Editing a nanobody against a DUF1330 protein

The target was a DUF1330 domain-containing protein from Roseobacteraceae, possibly a single domain of it: MVFRVTVHLWQTPGAARAFRQFEDQAMEIMRGYGAEITVEVPEGAEVPDEIHHLTFPSPAEFTAYRLDHRLQDLAPLREQGVQKTALFWPDGPPEA

The starting nanobody, numbered sequentially along its chain, was: EVQLVESGGGLVQAGGSLRLSCVASGITIINHAIAWYRQPPGNERDWVATIFGDDSSSADSVKGRFTVSRDNAKNTLYLQMNSLEPEDTATYYCWDWDENIWGQGTLVTVSS

Computed backbone of the complex, before any changes:
């Protein structure tokens, strides 16, 4: 059963290079867990900079992605480039 | 309004143990990936361990010695540190991946 996550992402002002570098590397890691990724770039004054629609093969792959040591090592780049994210759970959050 | 507050640091002899706490407010930590990082004196922050849901992962340098856990009723994350070495001396921070919020840190000093 596939597992869907919608992520709203806000770029740190002035940090477009770091934002892209982090997101490109994170997407590569996700794809290794079987994720399908669709990126939406909304327009407007009070919208996220990007919206990512993620589909993983199951909640287990999403959880493994979130815990992957390569992703954890990217934290300094993420801190520089990503102001914040908000996660939405079309299928409900992964099991607690 | 989201805050993370670490505590439990201190001075300990090599081989000893400490348990760090990270108390969260403004979020329910069960739905967030929360991590421990440490910053040794004069160095950059290094990843220690992350918990998400009921699963966790940790850096190879601490595997088998450090265990992360969560108490959902207290909205608190713990880092149990055993077999401490002088190289574990650092300020330990908890961090919320999604909110991009760090705590203020708690200092751990391991004497030889």
């Amino acid at each position: 059963m596939v597992f869907r996550v919608t992520v709203h992402l806000w770029q740190t002002p002035g940090a477009a290079r770091a934002f892209r570098q982090f997101e490109d590397q994170a997407m590569e890691i996700m794809r290794g867990y079987g994720a399908e990724i669709t990126v939406e770039v909304p327009e407007g004054a009070e919208v996220p900079d990007e919206i990512h629609h993620l589909t993983f093969p199951s909640p287990a792959e999403f959880t493994a992605y979130r815990l992957d040591h390569r992703l954890q090592d990217l934290a300094p780049l993420r801190e520089q480039g990503v102001q914040k994210t908000a996660l939405f759970w079309p299928d409900g959050p992964p099991e607690a | 309004e989201v805050q993370l507050v670490e505590s439990g640091g201190g001075l300990v002899q090599a081989g000893g143990s400490l348990r760090l706490s990270c108390v969260a407010s403004g979020i329910t930590i069960i739905n967030h990936a929360i991590a421990w990082y440490r910053q040794p004196p004069g160095n950059e922050r290094d990843w220690v361990a992350t918990i998400f849901g009921d699963d966790s992962s940790s850096a190879d340098s601490v595997k088998g010695r450090f265990t992360v856990s969560r108490d959902n009723a207290k909205n608190t994350l713990y880092l149990q540190m055993n077999s401490l070495e002088p190289e574990d001396t650092a300020t330990y921070y908890c961090w919320d991946w999604d909110e991009n919020i760090w705590g203020q840190g708690t200092l751990v000093t391991v004497s030889s």

Every structure and binding effect described here was predicted by computation, and none was measured.

(1) With S56G made, recognition of the target was predicted to continue essentially unaltered. Ser56, in the binder's CDR2, only grazed the target's Leu67, and glycine did the same. The serine hydroxyl apparently contributed little, and we kept the starting sequence as the working design.

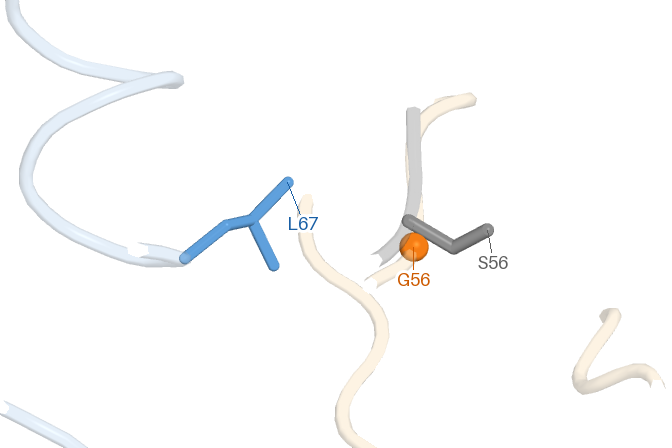
S56G beside the target's Leu67, with the old side chain in gray, the new one in orange and target residues in blue. The close-ups each come from a single predicted structure, whose polar contacts are dashed; the text goes by what most predictions agree on, which may be fewer bonds.

(2) We computed N31D against the working design, and the outcome was flat for binding. Asn31 of CDR1 had brushed the target's Trp89 and Pro93, whereas aspartate made no lasting contact, and the binder's Ser57 stopped packing against the target's Leu67. Neither loss seemed to matter much, and the edit was not kept.

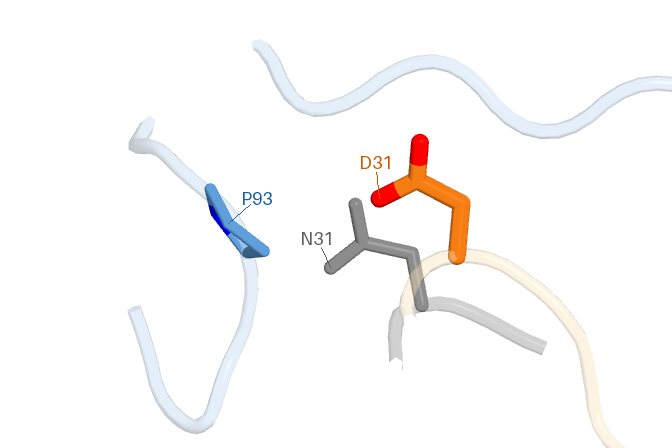
N31D, shown with the target's Pro93.

(3) Per the model, T50H probably impaired recognition of the target. Thr50 of CDR2 had rested against the target's Leu67 and Gln72 and hydrogen-bonded to that glutamine. With histidine, the model could not place the binder reliably. A rigid ring may have been too large for a space that suited a small, branched side chain, so threonine stayed.

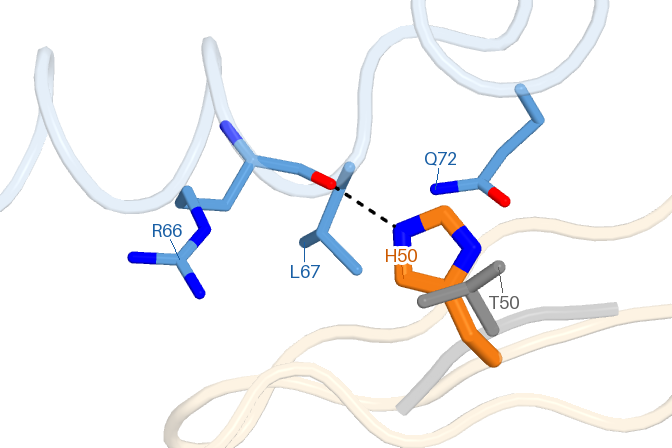
T50H among the target's Arg66, Leu67 and Gln72.

(4) Versus the working design, F52P was predicted to bind far worse. The ring of Phe52, in CDR2, had covered the target's Phe62, Thr63, Arg66 and Leu67, all helical residues, along with Pro94 in a loop. The proline variant had no dependable binding position. Proline lacks the reach to cover such a patch and also constrains the backbone, and either could have contributed. We kept phenylalanine.

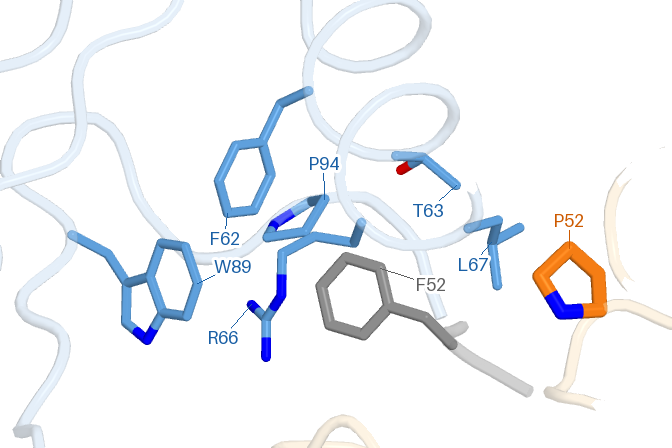
F52P laid onto the earlier design's pose, with the target's Phe62, Thr63, Arg66, Leu67, Trp89 and Pro94.

(5) With E99K in place, recognition was expected to deteriorate sharply. Glu99 of CDR3 had made only glancing contact with the target's Gln83 and Lys84, yet the lysine variant could not be docked with confidence. Such light contacts did not explain so large an effect, although reversing the charge near the target's Lys84 may have introduced repulsion. The edit was dropped.

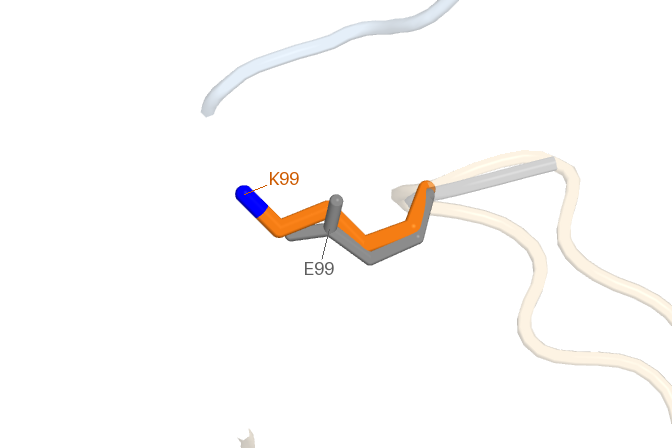
E99K laid onto the earlier design's pose, with no target residue near enough to be drawn.

(6) The computed outcome for D98H was strongly negative for binding. Asp98 of CDR3 had formed a salt bridge with the target's Arg66, packed against Leu87, and hydrogen-bonded to the strand residue Thr85 through both backbone and side chain. Histidine left the model without a trustworthy complex. It is bulkier and carries no negative charge, so it presumably could not stand in for the carboxylate. Aspartate remained.

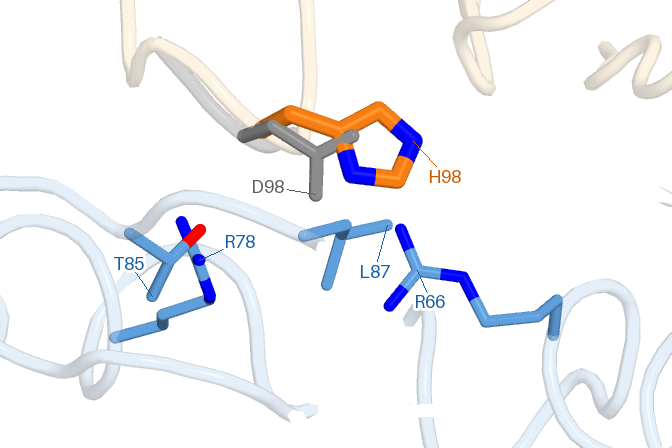
D98H with the target's Arg66, Arg78, Thr85 and Leu87.

(7) According to the model, W97Y enhanced recognition of the target. Trp97 of CDR3 had lain against the target's Phe22, Leu71, Gln72 and Arg78, hydrogen-bonding to Gln72 and, through its own backbone, to Arg78. Tyrosine gave up Gln72 but kept the rest and added a side-chain hydrogen bond to Arg78. A smaller aromatic ring with a polar tip may have fitted this partly greasy, partly charged site more comfortably. This variant became the working design.

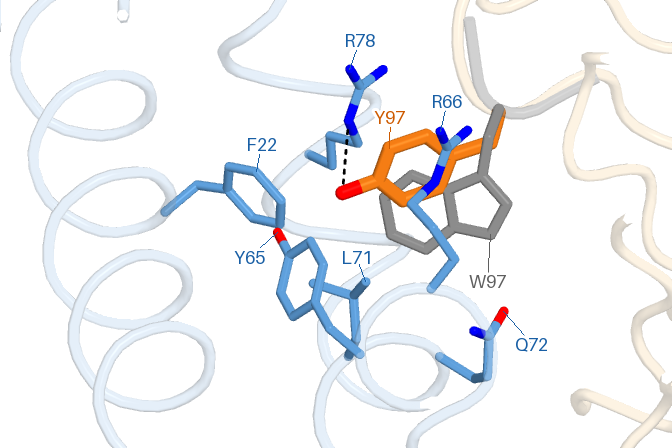
W97Y surrounded by the target's Phe22, Tyr65, Arg66, Leu71, Gln72 and Arg78.

(8) Compared with the new working design, D98S was predicted to bind much more weakly. The binder's Asp98 had by now been forming salt bridges with both Arg66 and Arg78 of the target while still bonding to Thr85. With serine, no convincing arrangement emerged. Since a small polar residue fared as poorly as the larger histidine, the likeliest common cause was the missing negative charge. We again kept aspartate.

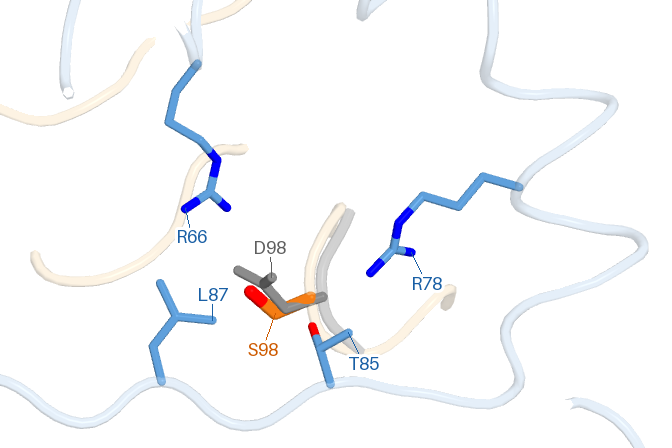
D98S with the target's Arg66, Arg78, Thr85 and Leu87.

(9) Once D54R was made, recognition was predicted to improve. Asp54 of CDR2 had sat close to the target's Glu95, putting like charges together. Arginine formed a salt bridge with that glutamate and packed against both it and Ala96, at the end of the target's chain. Turning a repulsion into an attraction plausibly accounted for the gain, and Arg54 joined Tyr97 in the working design.

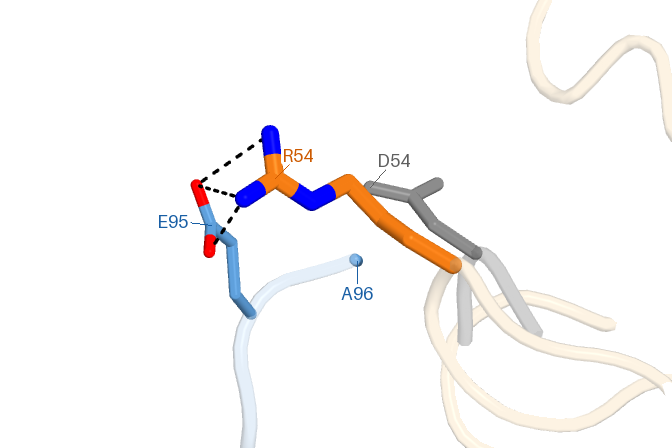
D54R beside the target's Glu95 and Ala96.

(10) Computed against that design, G53K came out strongly negative for binding. Gly53 of CDR2 had scarcely reached the target's Glu95. Lysine packed against the target's Pro94 and Ala96, and the binder's framework Arg45 gained a salt bridge to the target's Glu79, but the binder's Arg54 lost its bridge to Glu95. Lysine may have disturbed its neighbor's charge pairing at a cost the new contacts could not repay. It was not carried forward.

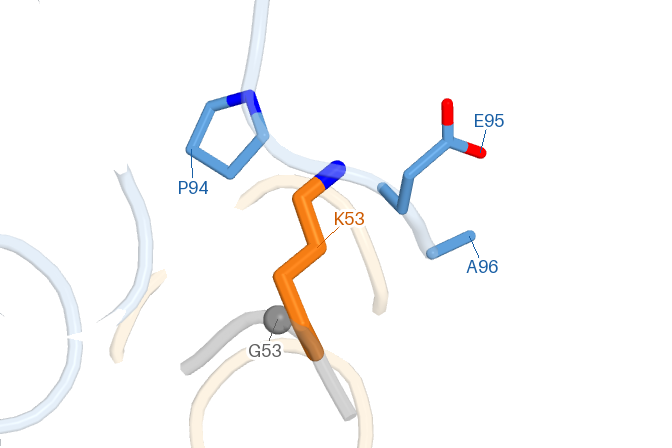
G53K near the target's Pro94, Glu95 and Ala96.

(11) Per the model, G53R probably enhanced recognition. Where glycine had offered almost nothing, arginine lay along the target's Pro93, Pro94 and Ala96 and hydrogen-bonded to the backbone of Pro94. The binder's Arg54 kept its salt bridge and gained a hydrogen bond to the backbone of Ala96. Lysine carries the same charge, so the advantage probably came from arginine's flat, hydrogen-bonding guanidinium group and its compatibility with Arg54. The edit entered the working design.

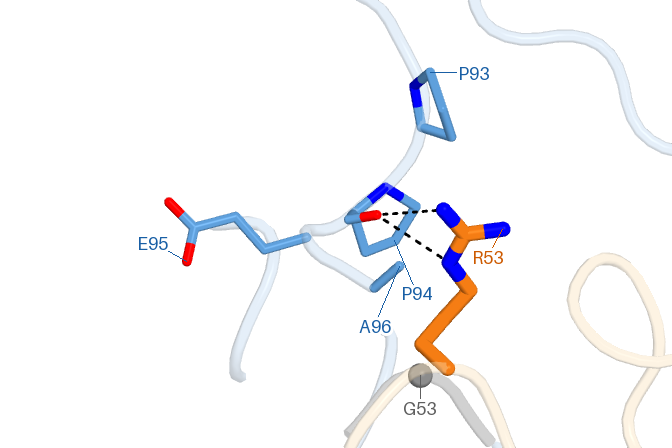
G53R alongside the target's Pro93, Pro94, Glu95 and Ala96.

(12) Versus the working design, A35Y was expected to bind far worse. Ala35 of CDR1 had only just reached the target's Gln72, and tyrosine packed against it. The effects spread into CDR3, where Asp98 gained a backbone hydrogen bond to the target's Thr85 and packing with Leu87 but lost its side-chain bond to Thr85. The binder's Tyr97 also lost its side-chain bond to the target's Arg78, and Asn100 its bond to the backbone of Glu79. The large ring may have crowded the interface, and alanine was retained.

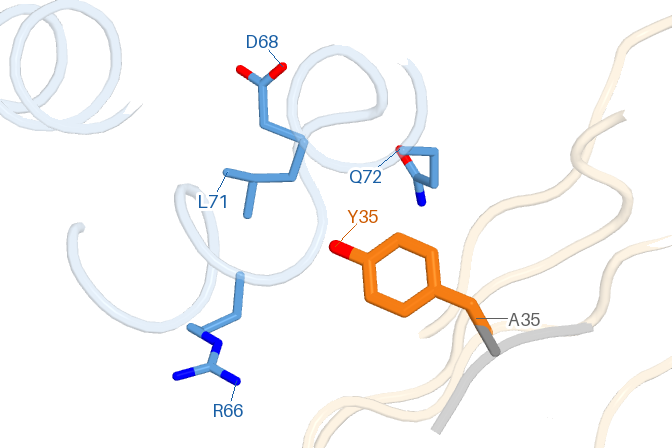
A35Y with the target's Arg66, Asp68, Leu71 and Gln72.

(13) With N100V introduced, recognition was predicted to improve. Asn100 of CDR3 had touched the target's Glu79 and hydrogen-bonded to the backbones of Glu79 and Val82. Valine instead nestled against the target's Arg78, Glu79, Val82 and Gln83. The binder's Trp95 gained packing with Glu79, and Asp98 traded its side-chain bond to Thr85 for a backbone one, while Arg54 lost its hydrogen bond to Ala96 and Tyr97 its side-chain bond to Arg78. Broader packing apparently outweighed the polar contacts surrendered, perhaps because polar groups pay a price for leaving water. Valine was carried forward.

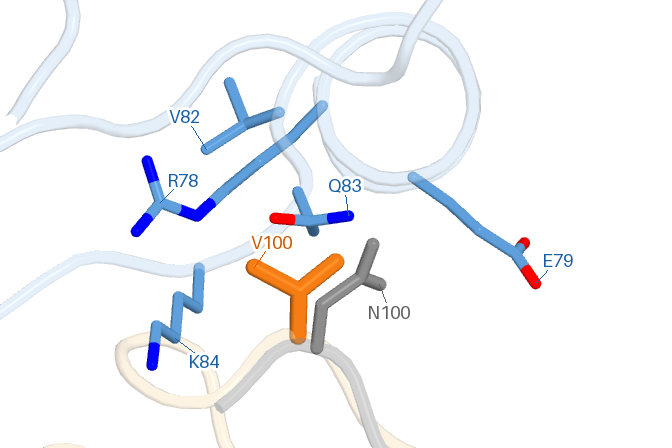
N100V among the target's Arg78, Glu79, Val82, Gln83 and Lys84.

(14) We computed A33W against the updated design, and the outcome was heavily negative for binding. Ala33 of CDR1 had been in faint contact with the target's Arg66. Tryptophan packed against Arg66 and Leu71 and hydrogen-bonded to the Arg66 backbone. However, the binder's Val100 came away from the target's Arg78, and Asp98 exchanged a backbone bond to Thr85 for a side-chain one. As at position 35, added bulk may have unsettled CDR3 despite making contacts of its own. We left the edit behind.

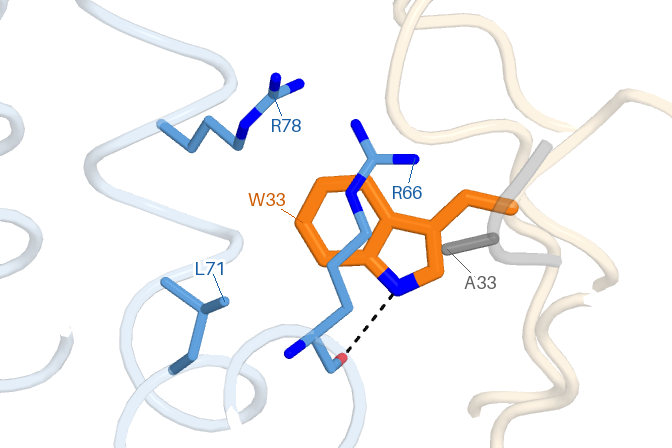
A33W with the target's Arg66, Leu71 and Arg78.

(15) In the model, T50Q severely impaired recognition. Glutamine preserved threonine's contacts with the target's Leu67 and Gln72 and added a hydrogen bond to the backbone of Arg66. Its neighbors in the binder shifted, though: Phe52 picked up Leu67 but left the target's Pro94, Trp47 lost His69, and Ser57 stopped packing against Leu67. Together with the histidine result, this suggested that position 50 had little room for a larger side chain. Threonine stayed.

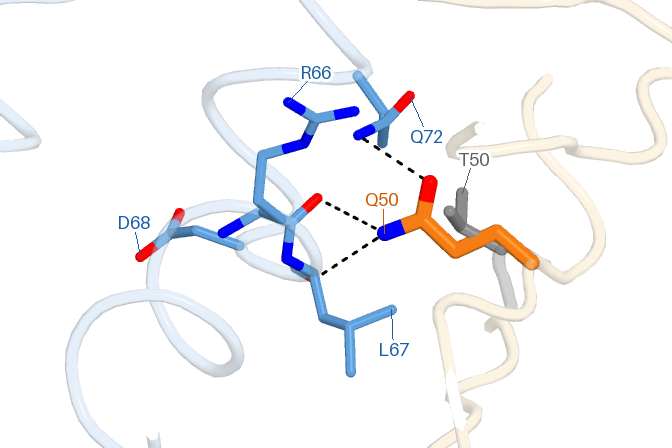
T50Q with the target's Arg66, Leu67, Asp68 and Gln72.

(16) Relative to the working design, F52T was predicted to bind far worse. The binder's Phe52 had been covering the target's Phe62, Thr63, Arg66 and Pro94. Threonine held no steady contact, and the nanobody adopted a different pose. Because threonine does not constrain the backbone as proline does, the loss of the broad ring seemed the explanation common to both variants. The edit was not kept.

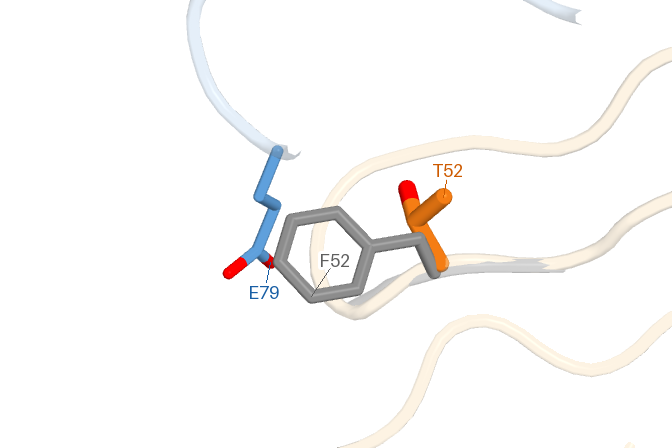
F52T with the old binder laid onto the new pose, showing the target's Glu79.

(17) With F52L made, recognition was expected to deteriorate. Leucine still packed against the target's Thr63 and Arg66 but did not reach Phe62 or Pro94. The binder's Tyr97 gained contact with Arg66, while Arg53 slipped off the target's Pro93 and Ala96, and Arg54 also left Ala96. The penalty was milder than for proline or threonine, suggesting that a sizeable hydrophobic side chain did part of the aromatic ring's job. Phenylalanine remained.

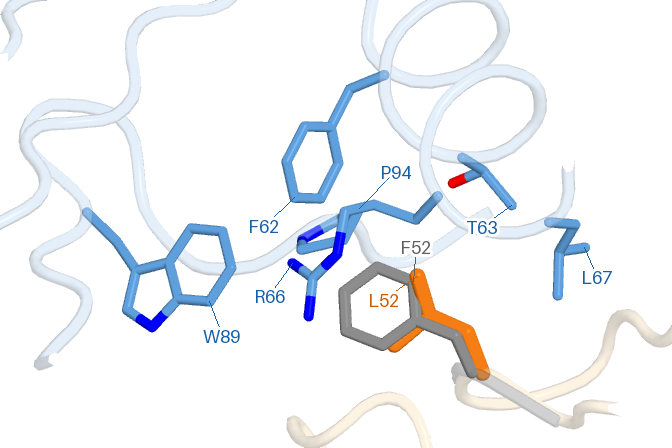
F52L with the target's Phe62, Thr63, Arg66, Leu67, Trp89 and Pro94.

The best design overall carried G53R+D54R+W97Y+N100V. It was predicted to bind far better than the starting nanobody, and its interface was modelled with confidence.

Its sequence was: EVQLVESGGGLVQAGGSLRLSCVASGITIINHAIAWYRQPPGNERDWVATIFRRDSSSADSVKGRFTVSRDNAKNTLYLQMNSLEPEDTATYYCWDYDEVIWGQGTLVTVSS

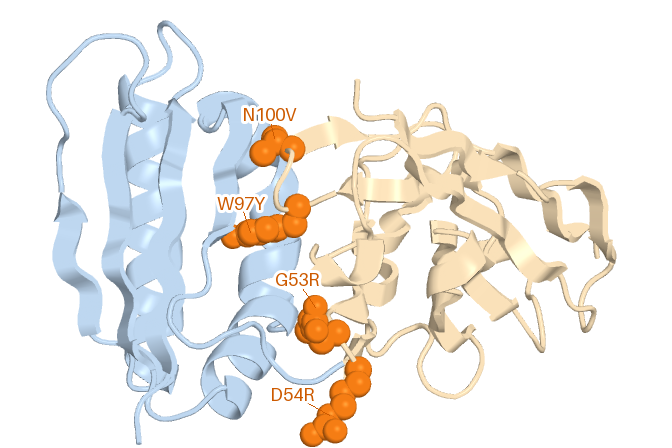
The whole final complex, with the target in pale blue, the binder in pale orange and the side chains that differ from the start as orange spheres.

So what did this target want from a binder? In CDR3, the predictions favored a negative charge at position 98, where aspartate paired with the target's Arg66 and bonded to the strand at Thr85. They preferred tyrosine to tryptophan at 97, against the target's Phe22, Leu71 and Arg78, and a compact hydrophobic valine at 100, against Arg78, Glu79, Val82 and Gln83.

In CDR2, they favored a small threonine at 50, bonding to the target's Gln72, and an aromatic ring at 52, spanning Phe62, Thr63, Arg66 and Pro94. Arginines suited both 53 and 54, one following the target's proline-rich tail and the other pairing with Glu95. The binder's Tyr37, Trp47, Asp55, Ser57, Trp95 and Trp102 also met the target's helices, but were never varied, so their preferences remained untested.

The predictions argued against large aromatics at binder positions 33 and 35, bigger side chains at 50, smaller ones at 52, lysine at 53 or 99, an acid at 54, and any loss of the charge at 98. The edits at 31 and 56 made little difference. Throughout, a new contact was no guarantee of better predicted binding, and the favored side chains were those that fitted their own patch while leaving their neighbors' main contacts in place.